# Fitting an antibody to a charged patch with small helices

How can an antibody grip a surface that mixes opposite charges with exposed helical faces? Charged groups need partners to replace the water they lose, while nonpolar patches need side chains of matching shape. This is the problem posed by our target, a secreted protein from Paracoccaceae.

Target sequence: MWKAPIAAALAALLFSPAHAADWISEDGFVVHQTGPASFEVPWRGRSAVRDFWCAAGSYVRYELNLPGTTRVYRTSAVPRRSGQAMRFSLSPANAQPTGLAVIGSPKGLRAAHAVTFCDR

Starting antibody Fv: VH: EVKLQESGGGLVQPGGSLKLSCATSGFDISEYGMYWVRQTPEKRLEWVAYIRKNTNYQYYPDTVKGRFTISRDNAKNTLYLQMSRLKSEDTAMYYCARRGEYFAMAYWGQGTTVTVSS VL: DIVLTQSPSSLSASLGDTITITCHASQNIDDFLSWYQQKPGNIPKLLIYKASSLHTGVPSRFSGSGSGTGFTLTISSLQPEDIATYYCQQGFDRPWTFGGGTKLEIK

This is the structural model for those sequences.
Amino acid sequence: MWKAPIAAALAALLFSPAHAADWISEDGFVVHQTGPASFEVPWRGRSAVRDFWCAAGSYVRYELNLPGTTRVYRTSAVPRRSGQAMRFSLSPANAQPTGLAVIGSPKGLRAAHAVTFCDR
Amino acid sequence: EVKLQESGGGLVQPGGSLKLSCATSGFDISEYGMYWVRQTPEKRLEWVAYIRKNTNYQYYPDTVKGRFTISRDNAKNTLYLQMSRLKSEDTAMYYCARRGEYFAMAYWGQGTTVTVSS
Amino acid sequence: DIVLTQSPSSLSASLGDTITITCHASQNIDDFLSWYQQKPGNIPKLLIYKASSLHTGVPSRFSGSGSGTGFTLTISSLQPEDIATYYCQQGFDRPWTFGGGTKLEIK
Repeated sequence: MWKAPIAAALAALLFSPAHAADWISEDGFVVHQTGPASFEVPWRGRSAVRDFWCAAGSYVRYELNLPGTTRVYRTSAVPRRSGQAMRFSLSPANAQPTGLAVIGSPKGLRAAHAVTFCDR
Repeated sequence: EVKLQESGGGLVQPGGSLKLSCATSGFDISEYGMYWVRQTPEKRLEWVAYIRKNTNYQYYPDTVKGRFTISRDNAKNTLYLQMSRLKSEDTAMYYCARRGEYFAMAYWGQGTTVTVSS
Repeated sequence: DIVLTQSPSSLSASLGDTITITCHASQNIDDFLSWYQQKPGNIPKLLIYKASSLHTGVPSRFSGSGSGTGFTLTISSLQPEDIATYYCQQGFDRPWTFGGGTKLEIK
């Protein structure tokens, strides 16, 4: 219980340089890296599924500077409950449906397509 | 009605500099991605600069990267292209354009001619 | 870079004809293909985006089709005002690139 100084120091060592890499999309969504190929987009109120995909695609194309052919996979459950972040990965492991019912059921989107959800 | 009008073209020697302007009306320039595109004397079309909506993130092909700078002044509803270290192959008609869906170039300006020769 | 190859480079056709112009992409660009018309002495104008969606104000005699690497612009019932050079453009990946153009003459 009174081990907070040790825990705080260990947490600082684990997250200090990597945590500074949080990215903010053009539309104000925060993108937080959660692993070498994984990241999440926190909920910010009044967010539609397409807004999360816009942020994810933008992160992959503009921050990671990866080609438009790069596939981006949703890894958080469908449907998203209010207040929950949406999680993503560049790996197909544990891929979930996109949550974009009109597009059908294919898992993942090419980053070029994800960015088109920013067209508004 | 959407309107775009370029200006600032002219004759310049190799190694010189020139700043193009694109005056816009009928839309808020901050809400759209904006392009510069050029058409060579051989009528080939080439994208040369892009600036994202809302932010000032800029993108260039390798042919002009480091020599050209796209910018905008949202208060004046005006887009710019600063060109430096100009080469003869930069001779072209320069257009500004507003981004449409799927990175199409939905509305084009009237163009301004840049001629780079000794 | 994604290379777009248009075919033919020029063609001549009669009023009322239906003609097709093709655009081949060097890699899969899904449906990120747009078509532009440039009449002699004028600026380029967007005709079609997303391979097949008509831009506002474009006559329905223009149509587009295709996906992946092969795309077609079709112009039916050719009119005198259709004399132009037609360009395809891909919006899939930077650098955004254009085809070499197809010059259409009538008669």

Every structure and binding verdict here is computed, with nothing measured in a laboratory. H: and L: mark the antibody's heavy and light chains, and unprefixed residues belong to the target. Numbering is sequential along each chain. Each design is built on the baseline, the best so far, and compared with it.

## Design 1

What does H:Ala104Thr do in CDR-H3?

Result: It ranks lower. The alanine has no steady contact with the target, and with threonine the model finds no reliable binding arrangement. The contacts do not explain why.

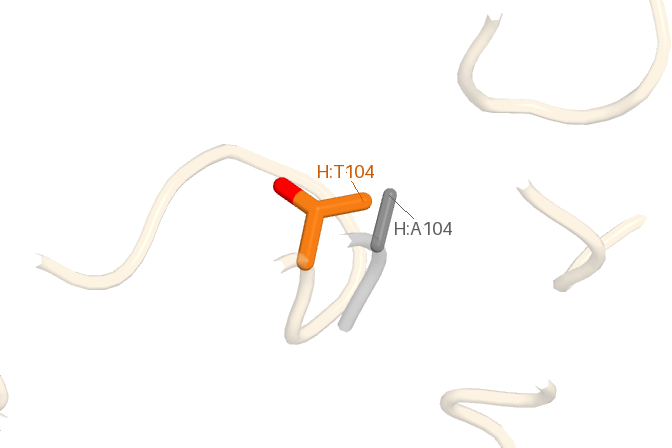
H:Ala104Thr has no target residue near enough to draw; close-ups show old side chains gray, new ones orange and target residues blue. Throughout, dashed lines are the polar contacts of just the one model drawn; the discussion ignores those that don't recur across predictions.

## Design 2

How does L:Phe32Leu fare in CDR-L1?

Result: A large predicted gain makes this the baseline. Phenylalanine lies against helical Ala112, His113 and Thr116, whereas leucine keeps only His113. The antibody shifts: H:Lys53 leaves Glu26, H:Tyr50 hydrogen-bonds to Asp119, and H:Arg52 gains a salt bridge with Asp27. The smaller side chain may allow better seating overall.

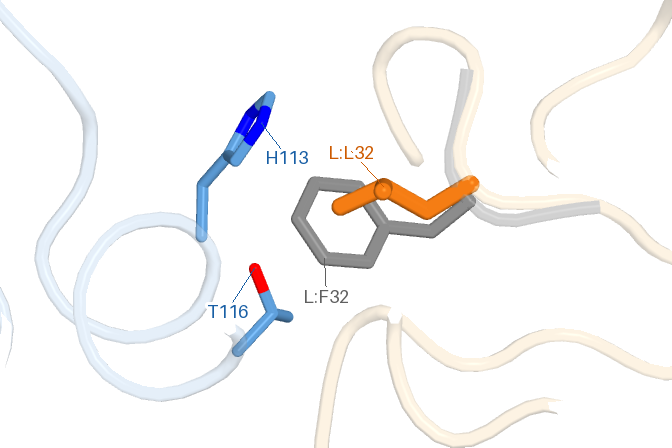
L:Phe32Leu beside His113 and Thr116, with the old binder laid onto the new pose.

## Design 3

What follows from reversing a CDR-H3 charge with H:Arg99Glu?

Result: It ranks far lower, with no dependable pose. Arginine hydrogen-bonds to the backbone of Thr116 and Cys118 and rests against Asp119. Glutamate cannot donate those bonds and probably repels the aspartate.

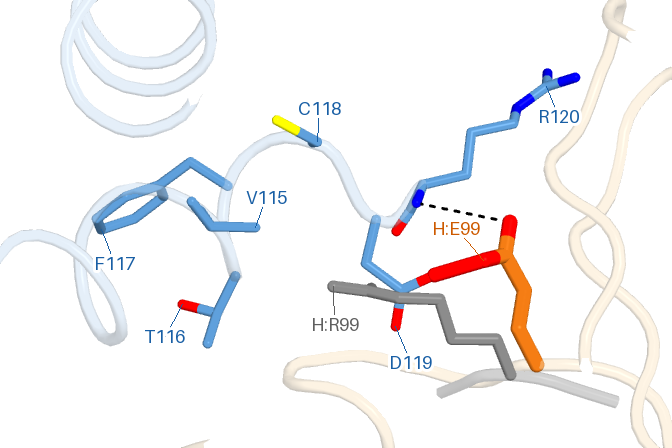
H:Arg99Glu near Thr116, Cys118 and Asp119.

## Design 4

What happens when H:Tyr102Gly in CDR-H3 accompanies L:Leu32Ile?

Result: The pair comes out behind in the prediction. Isoleucine retains the His113 contact, but glycine gives up tyrosine's contact with Phe117 and only grazes Thr116. Losing the ring may matter, though this design cannot separate the swaps.

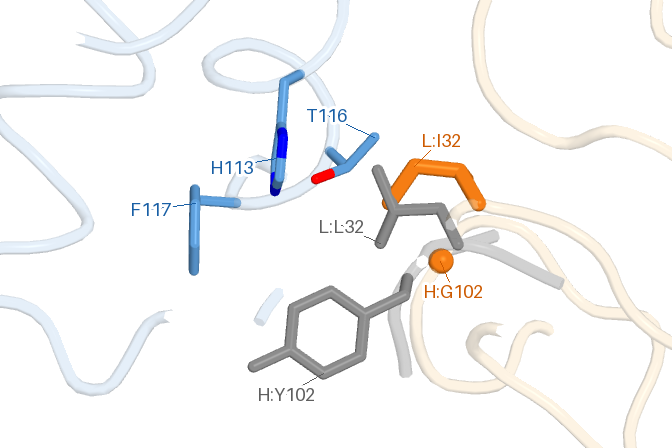
L:Leu32Ile and H:Tyr102Gly with His113, Thr116 and Phe117.

## Design 5

How does CDR-L3 respond to L:Phe92Leu?

Result: Binding is much less likely, by the model. The ring lies across Arg110, Ala112 and His113, and leucine yields no trustworthy pose. Nonpolar character alone seems insufficient here.

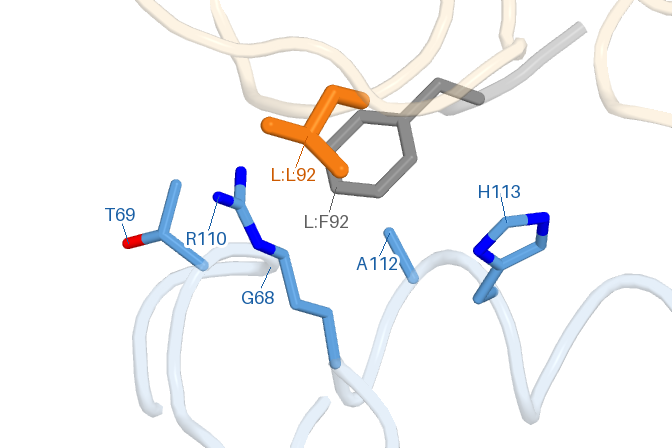
L:Phe92Leu among Gly68, Thr69, Arg110, Ala112 and His113.

## Design 6

What does a positive charge do in L:Leu32Lys?

Result: The predicted loss is large, and the model cannot place the antibody with confidence. Leucine offers His113 a compact nonpolar surface. Lysine's charge may be costly to shield from water against this helix.

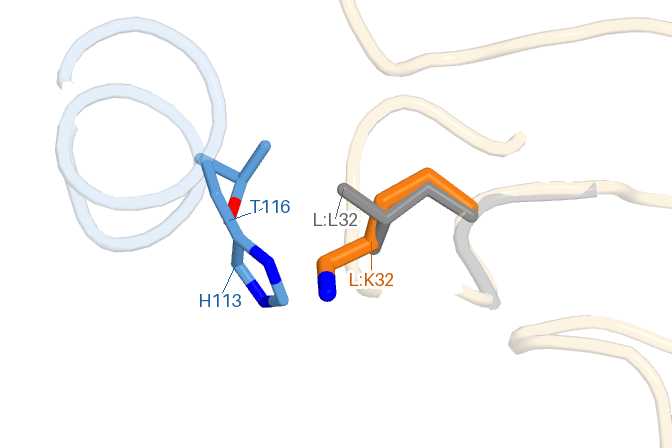
L:Leu32Lys near His113 and Thr116, with the variant laid onto the earlier pose.

## Design 7

What changes when H:Tyr102Phe removes a hydroxyl?

Result: The ranking is about level, and tyrosine stays. Phenylalanine keeps the Phe117 contact and also meets Thr116, suggesting that the hydroxyl adds little in this pose.

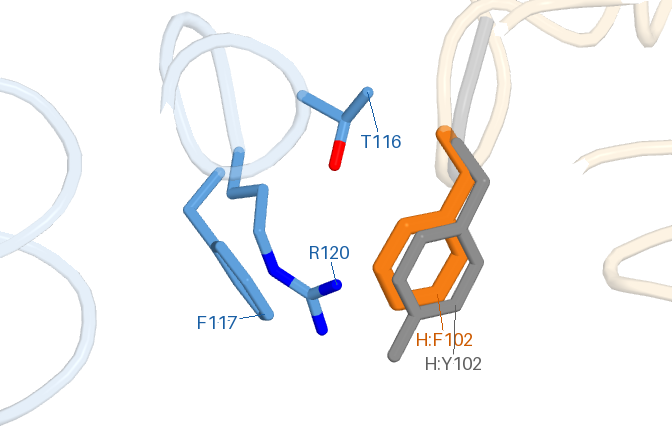
H:Tyr102Phe with Thr116, Phe117 and Arg120.

## Design 8

How does a small polar side chain perform in L:Phe92Asn?

Result: It ranks lower. Where phenylalanine covers Arg110, Ala112 and His113, asparagine merely brushes Arg61 and Ala112. L:Asn28 also loses its hydrogen bond to Arg110. Together with the leucine variant, this points to a need for a broad, flat side chain.

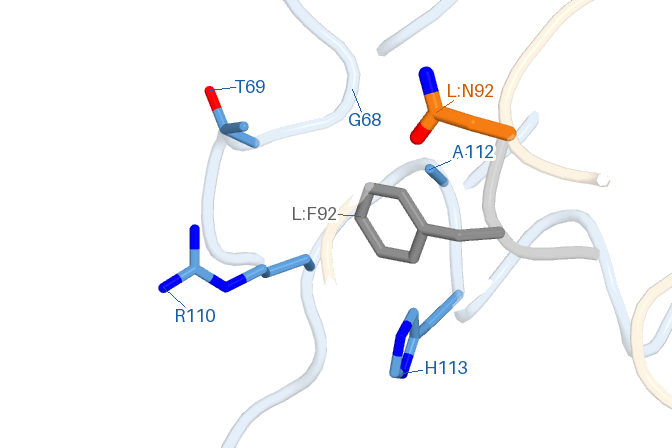
L:Phe92Asn near Arg110, Ala112 and His113.

## Design 9

What comes of pairing H:Tyr57Asp in CDR-H2 with L:Asn28Val in CDR-L1?

Result: The pair comes out ahead in the prediction and becomes the baseline. Aspartate touches Glu26, as tyrosine does, but brings a like charge close. Valine stays against Arg110 without asparagine's hydrogen bonds.

Neither change looks favorable locally. New contacts elsewhere may compensate: H:Tyr59 meets Glu26, and L:Phe92 reaches Gly68 and Thr69. Neither swap can be credited alone.

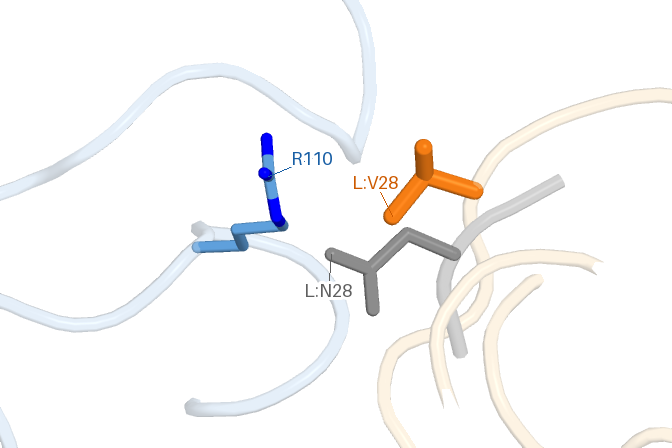
L:Asn28Val beside Arg110.

## Design 10

What happens when H:Arg52Lys exchanges one base for another in CDR-H2?

Result: A predicted loss follows. Arginine forms salt bridges with Glu26, Asp27 and Asp119. Lysine keeps those to Glu26 and Asp27 but only touches Asp119. Arginine's wider charged head probably spans this acidic cluster better.

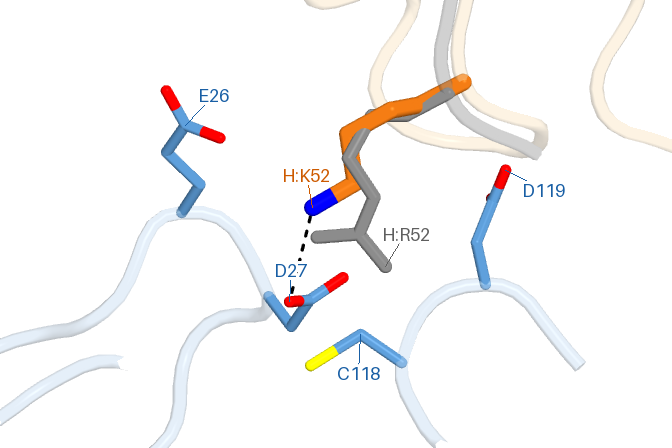
H:Arg52Lys among Glu26, Asp27 and Asp119.

## Design 11

How do H:Tyr102Ser and the CDR-L3 swap L:Asp93Asn fare together?

Result: They rank far lower, leaving no convincing pose. In the current baseline, the tyrosine hydrogen-bonds to Arg120 and the aspartate forms a salt bridge with Arg61. Serine is much shorter and asparagine is uncharged, so either could be responsible.

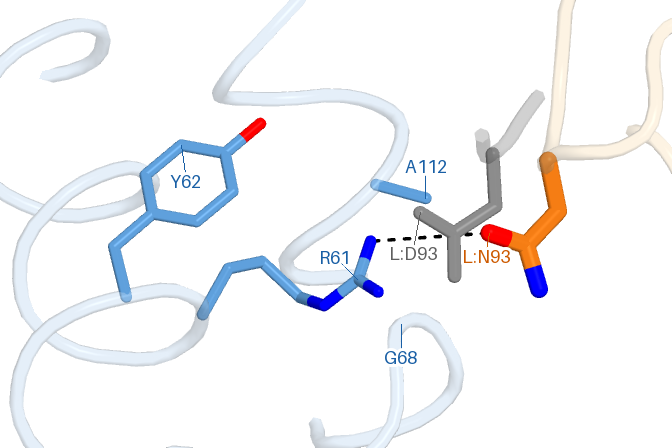
L:Asp93Asn near Arg61, Tyr62, Gly68 and Ala112.

## Design 12

What about H:Lys53Arg in CDR-H2 with H:Glu101Asn in CDR-H3?

Result: The model finds binding far less likely. Lysine touches Asp119, bonds to it through its own backbone, and hydrogen-bonds to the backbone of Arg120. Arginine simply rests against Arg120. Asparagine loses glutamate's salt bridge to Arg120, and although H:Glu31 forms one instead, that appears insufficient. The swaps' separate effects are unknown.

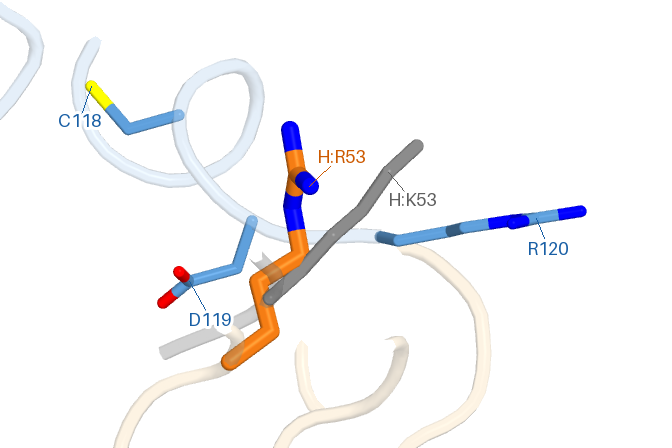
H:Lys53Arg with Cys118, Asp119 and Arg120.

## Design 13

How do H:Tyr59Phe in CDR-H2 and H:Phe103Leu in CDR-H3 affect the ranking?

Result: The design ranks lower. Without its hydroxyl, H:59 loses the hydrogen bond to Glu26 and scarcely reaches it. Leucine keeps Thr116 but trades Val115 for Asp119, a poorer partner for a nonpolar group. Both changes could contribute.

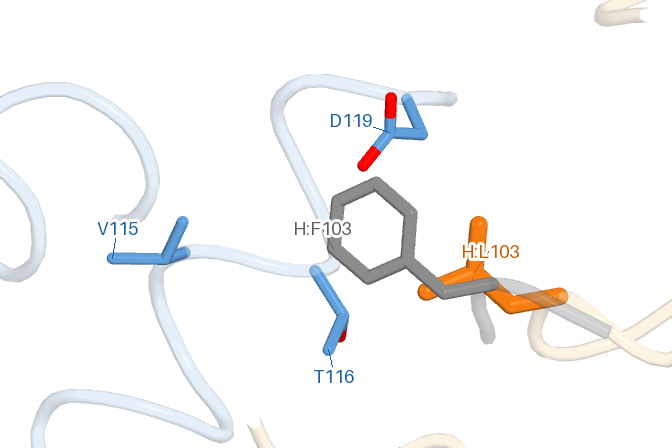
H:Phe103Leu beside Val115, Thr116 and Asp119.

## Design 14

What follows from H:Lys53Asn together with H:Glu101Trp?

Result: The pair comes out far behind in the prediction. Asparagine only skims Asp119 and Arg120, losing lysine's hydrogen bonds. Tryptophan gives up the Arg120 salt bridge for a faint contact with Arg50. As in design 12, the original pair seems better suited to the target's tail, but their roles remain entangled.

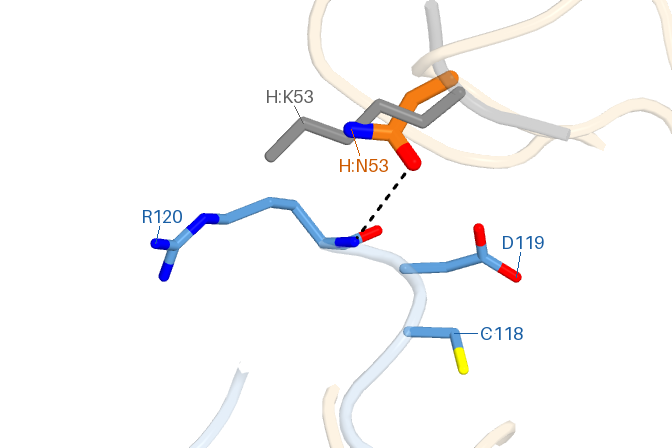
H:Lys53Asn near Cys118, Asp119 and Arg120.

## Design 15

How does an aromatic ring fare in CDR-L1 with L:Asp30Tyr?

Result: The predicted loss is large, with no reliable pose. Aspartate forms a salt bridge with Arg110 and a hydrogen bond with His113. Tyrosine removes the charge and may also crowd these neighbors.

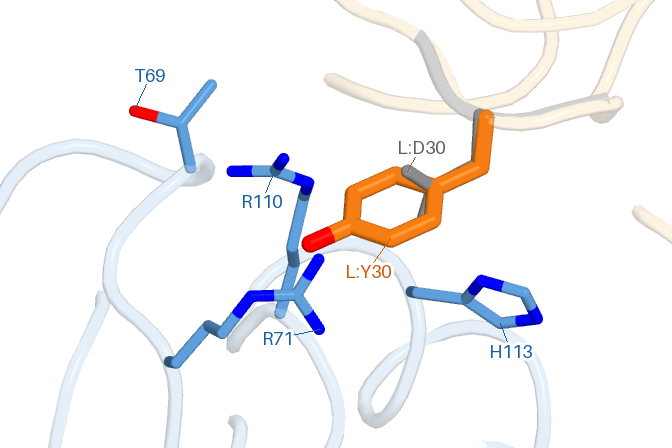
L:Asp30Tyr near Arg110 and His113, with the variant laid onto the earlier pose.

## Design 16

What does H:Arg99Lys do while keeping the positive charge?

Result: It ranks far lower. Lysine still touches Asp119 but bonds to that residue's backbone in place of those of Thr116 and Cys118. The salt bridge from H:Glu101 to Arg120 also disappears. Considering glutamate's outcome too, arginine's reach and spread of hydrogen-bond donors seem to matter beyond charge.

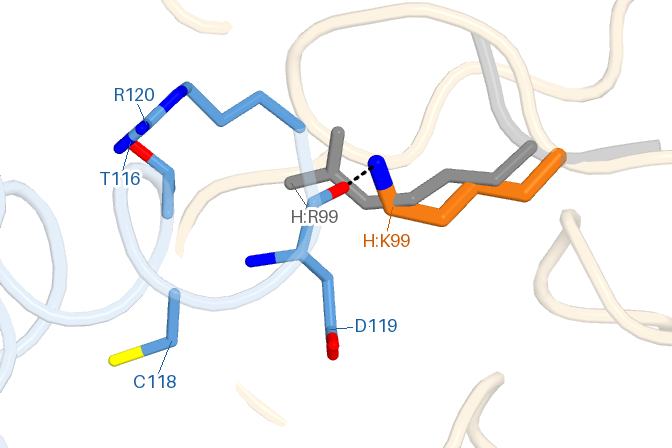
H:Arg99Lys with Thr116, Cys118, Asp119 and Arg120.

## Design 17

What does H:Tyr102Gly do on its own?

Result: Binding becomes much less likely, by the model. Glycine loses the hydrogen bond to Arg120 and hardly reaches Thr116. Since phenylalanine is tolerated on the earlier baseline, the missing ring or a more flexible loop may matter more than the hydroxyl.

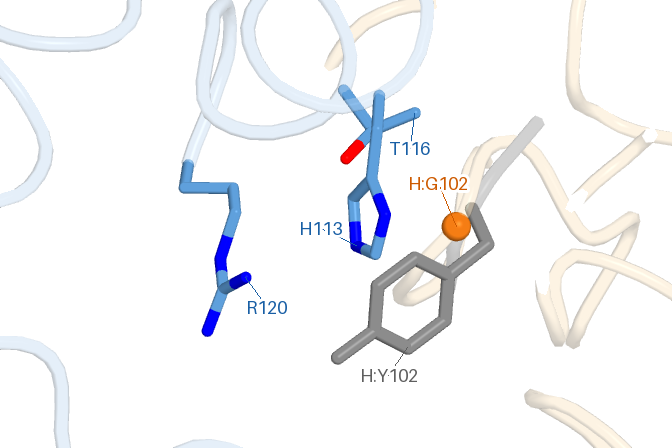
H:Tyr102Gly near His113, Thr116 and Arg120.

## What the target wants

Design 9 is the best overall, carrying L:Phe32Leu, H:Tyr57Asp and L:Asn28Val. It ranks far higher than the start, and its interface is confidently predicted.

Final sequence: VH: EVKLQESGGGLVQPGGSLKLSCATSGFDISEYGMYWVRQTPEKRLEWVAYIRKNTNDQYYPDTVKGRFTISRDNAKNTLYLQMSRLKSEDTAMYYCARRGEYFAMAYWGQGTTVTVSS VL: DIVLTQSPSSLSASLGDTITITCHASQVIDDLLSWYQQKPGNIPKLLIYKASSLHTGVPSRFSGSGSGTGFTLTISSLQPEDIATYYCQQGFDRPWTFGGGTKLEIK

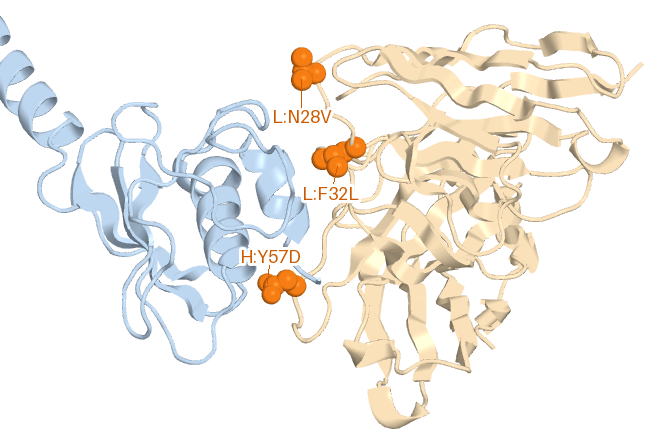
The final complex, with the target pale blue, the binder pale orange and side chains that differ from the start as orange spheres.

The predictions favor arginine at H:52 for the Glu26, Asp27 and Asp119 cluster, and at H:99 for the backbone of Thr116 and Cys118. Around the helix, they favor compact leucine at L:32, phenylalanine at L:92, and aspartate at L:30 facing Arg110 and His113. An aromatic ring suits H:102.

Evidence from paired swaps is less certain, but supports keeping H:Lys53 and H:Glu101 at the target's tail, H:Tyr59 at Glu26, H:Phe103 against Val115 and Thr116, and L:Asp93 opposite Arg61. H:Asp57 and L:Val28 are supported only together.

The model argues against replacing either key arginine, even with lysine, shrinking the rings at L:92 or H:102, putting lysine at L:32 or tyrosine at L:30, and exchanging H:Ala104 for threonine. Here, a side chain's shape appears to count as much as its charge.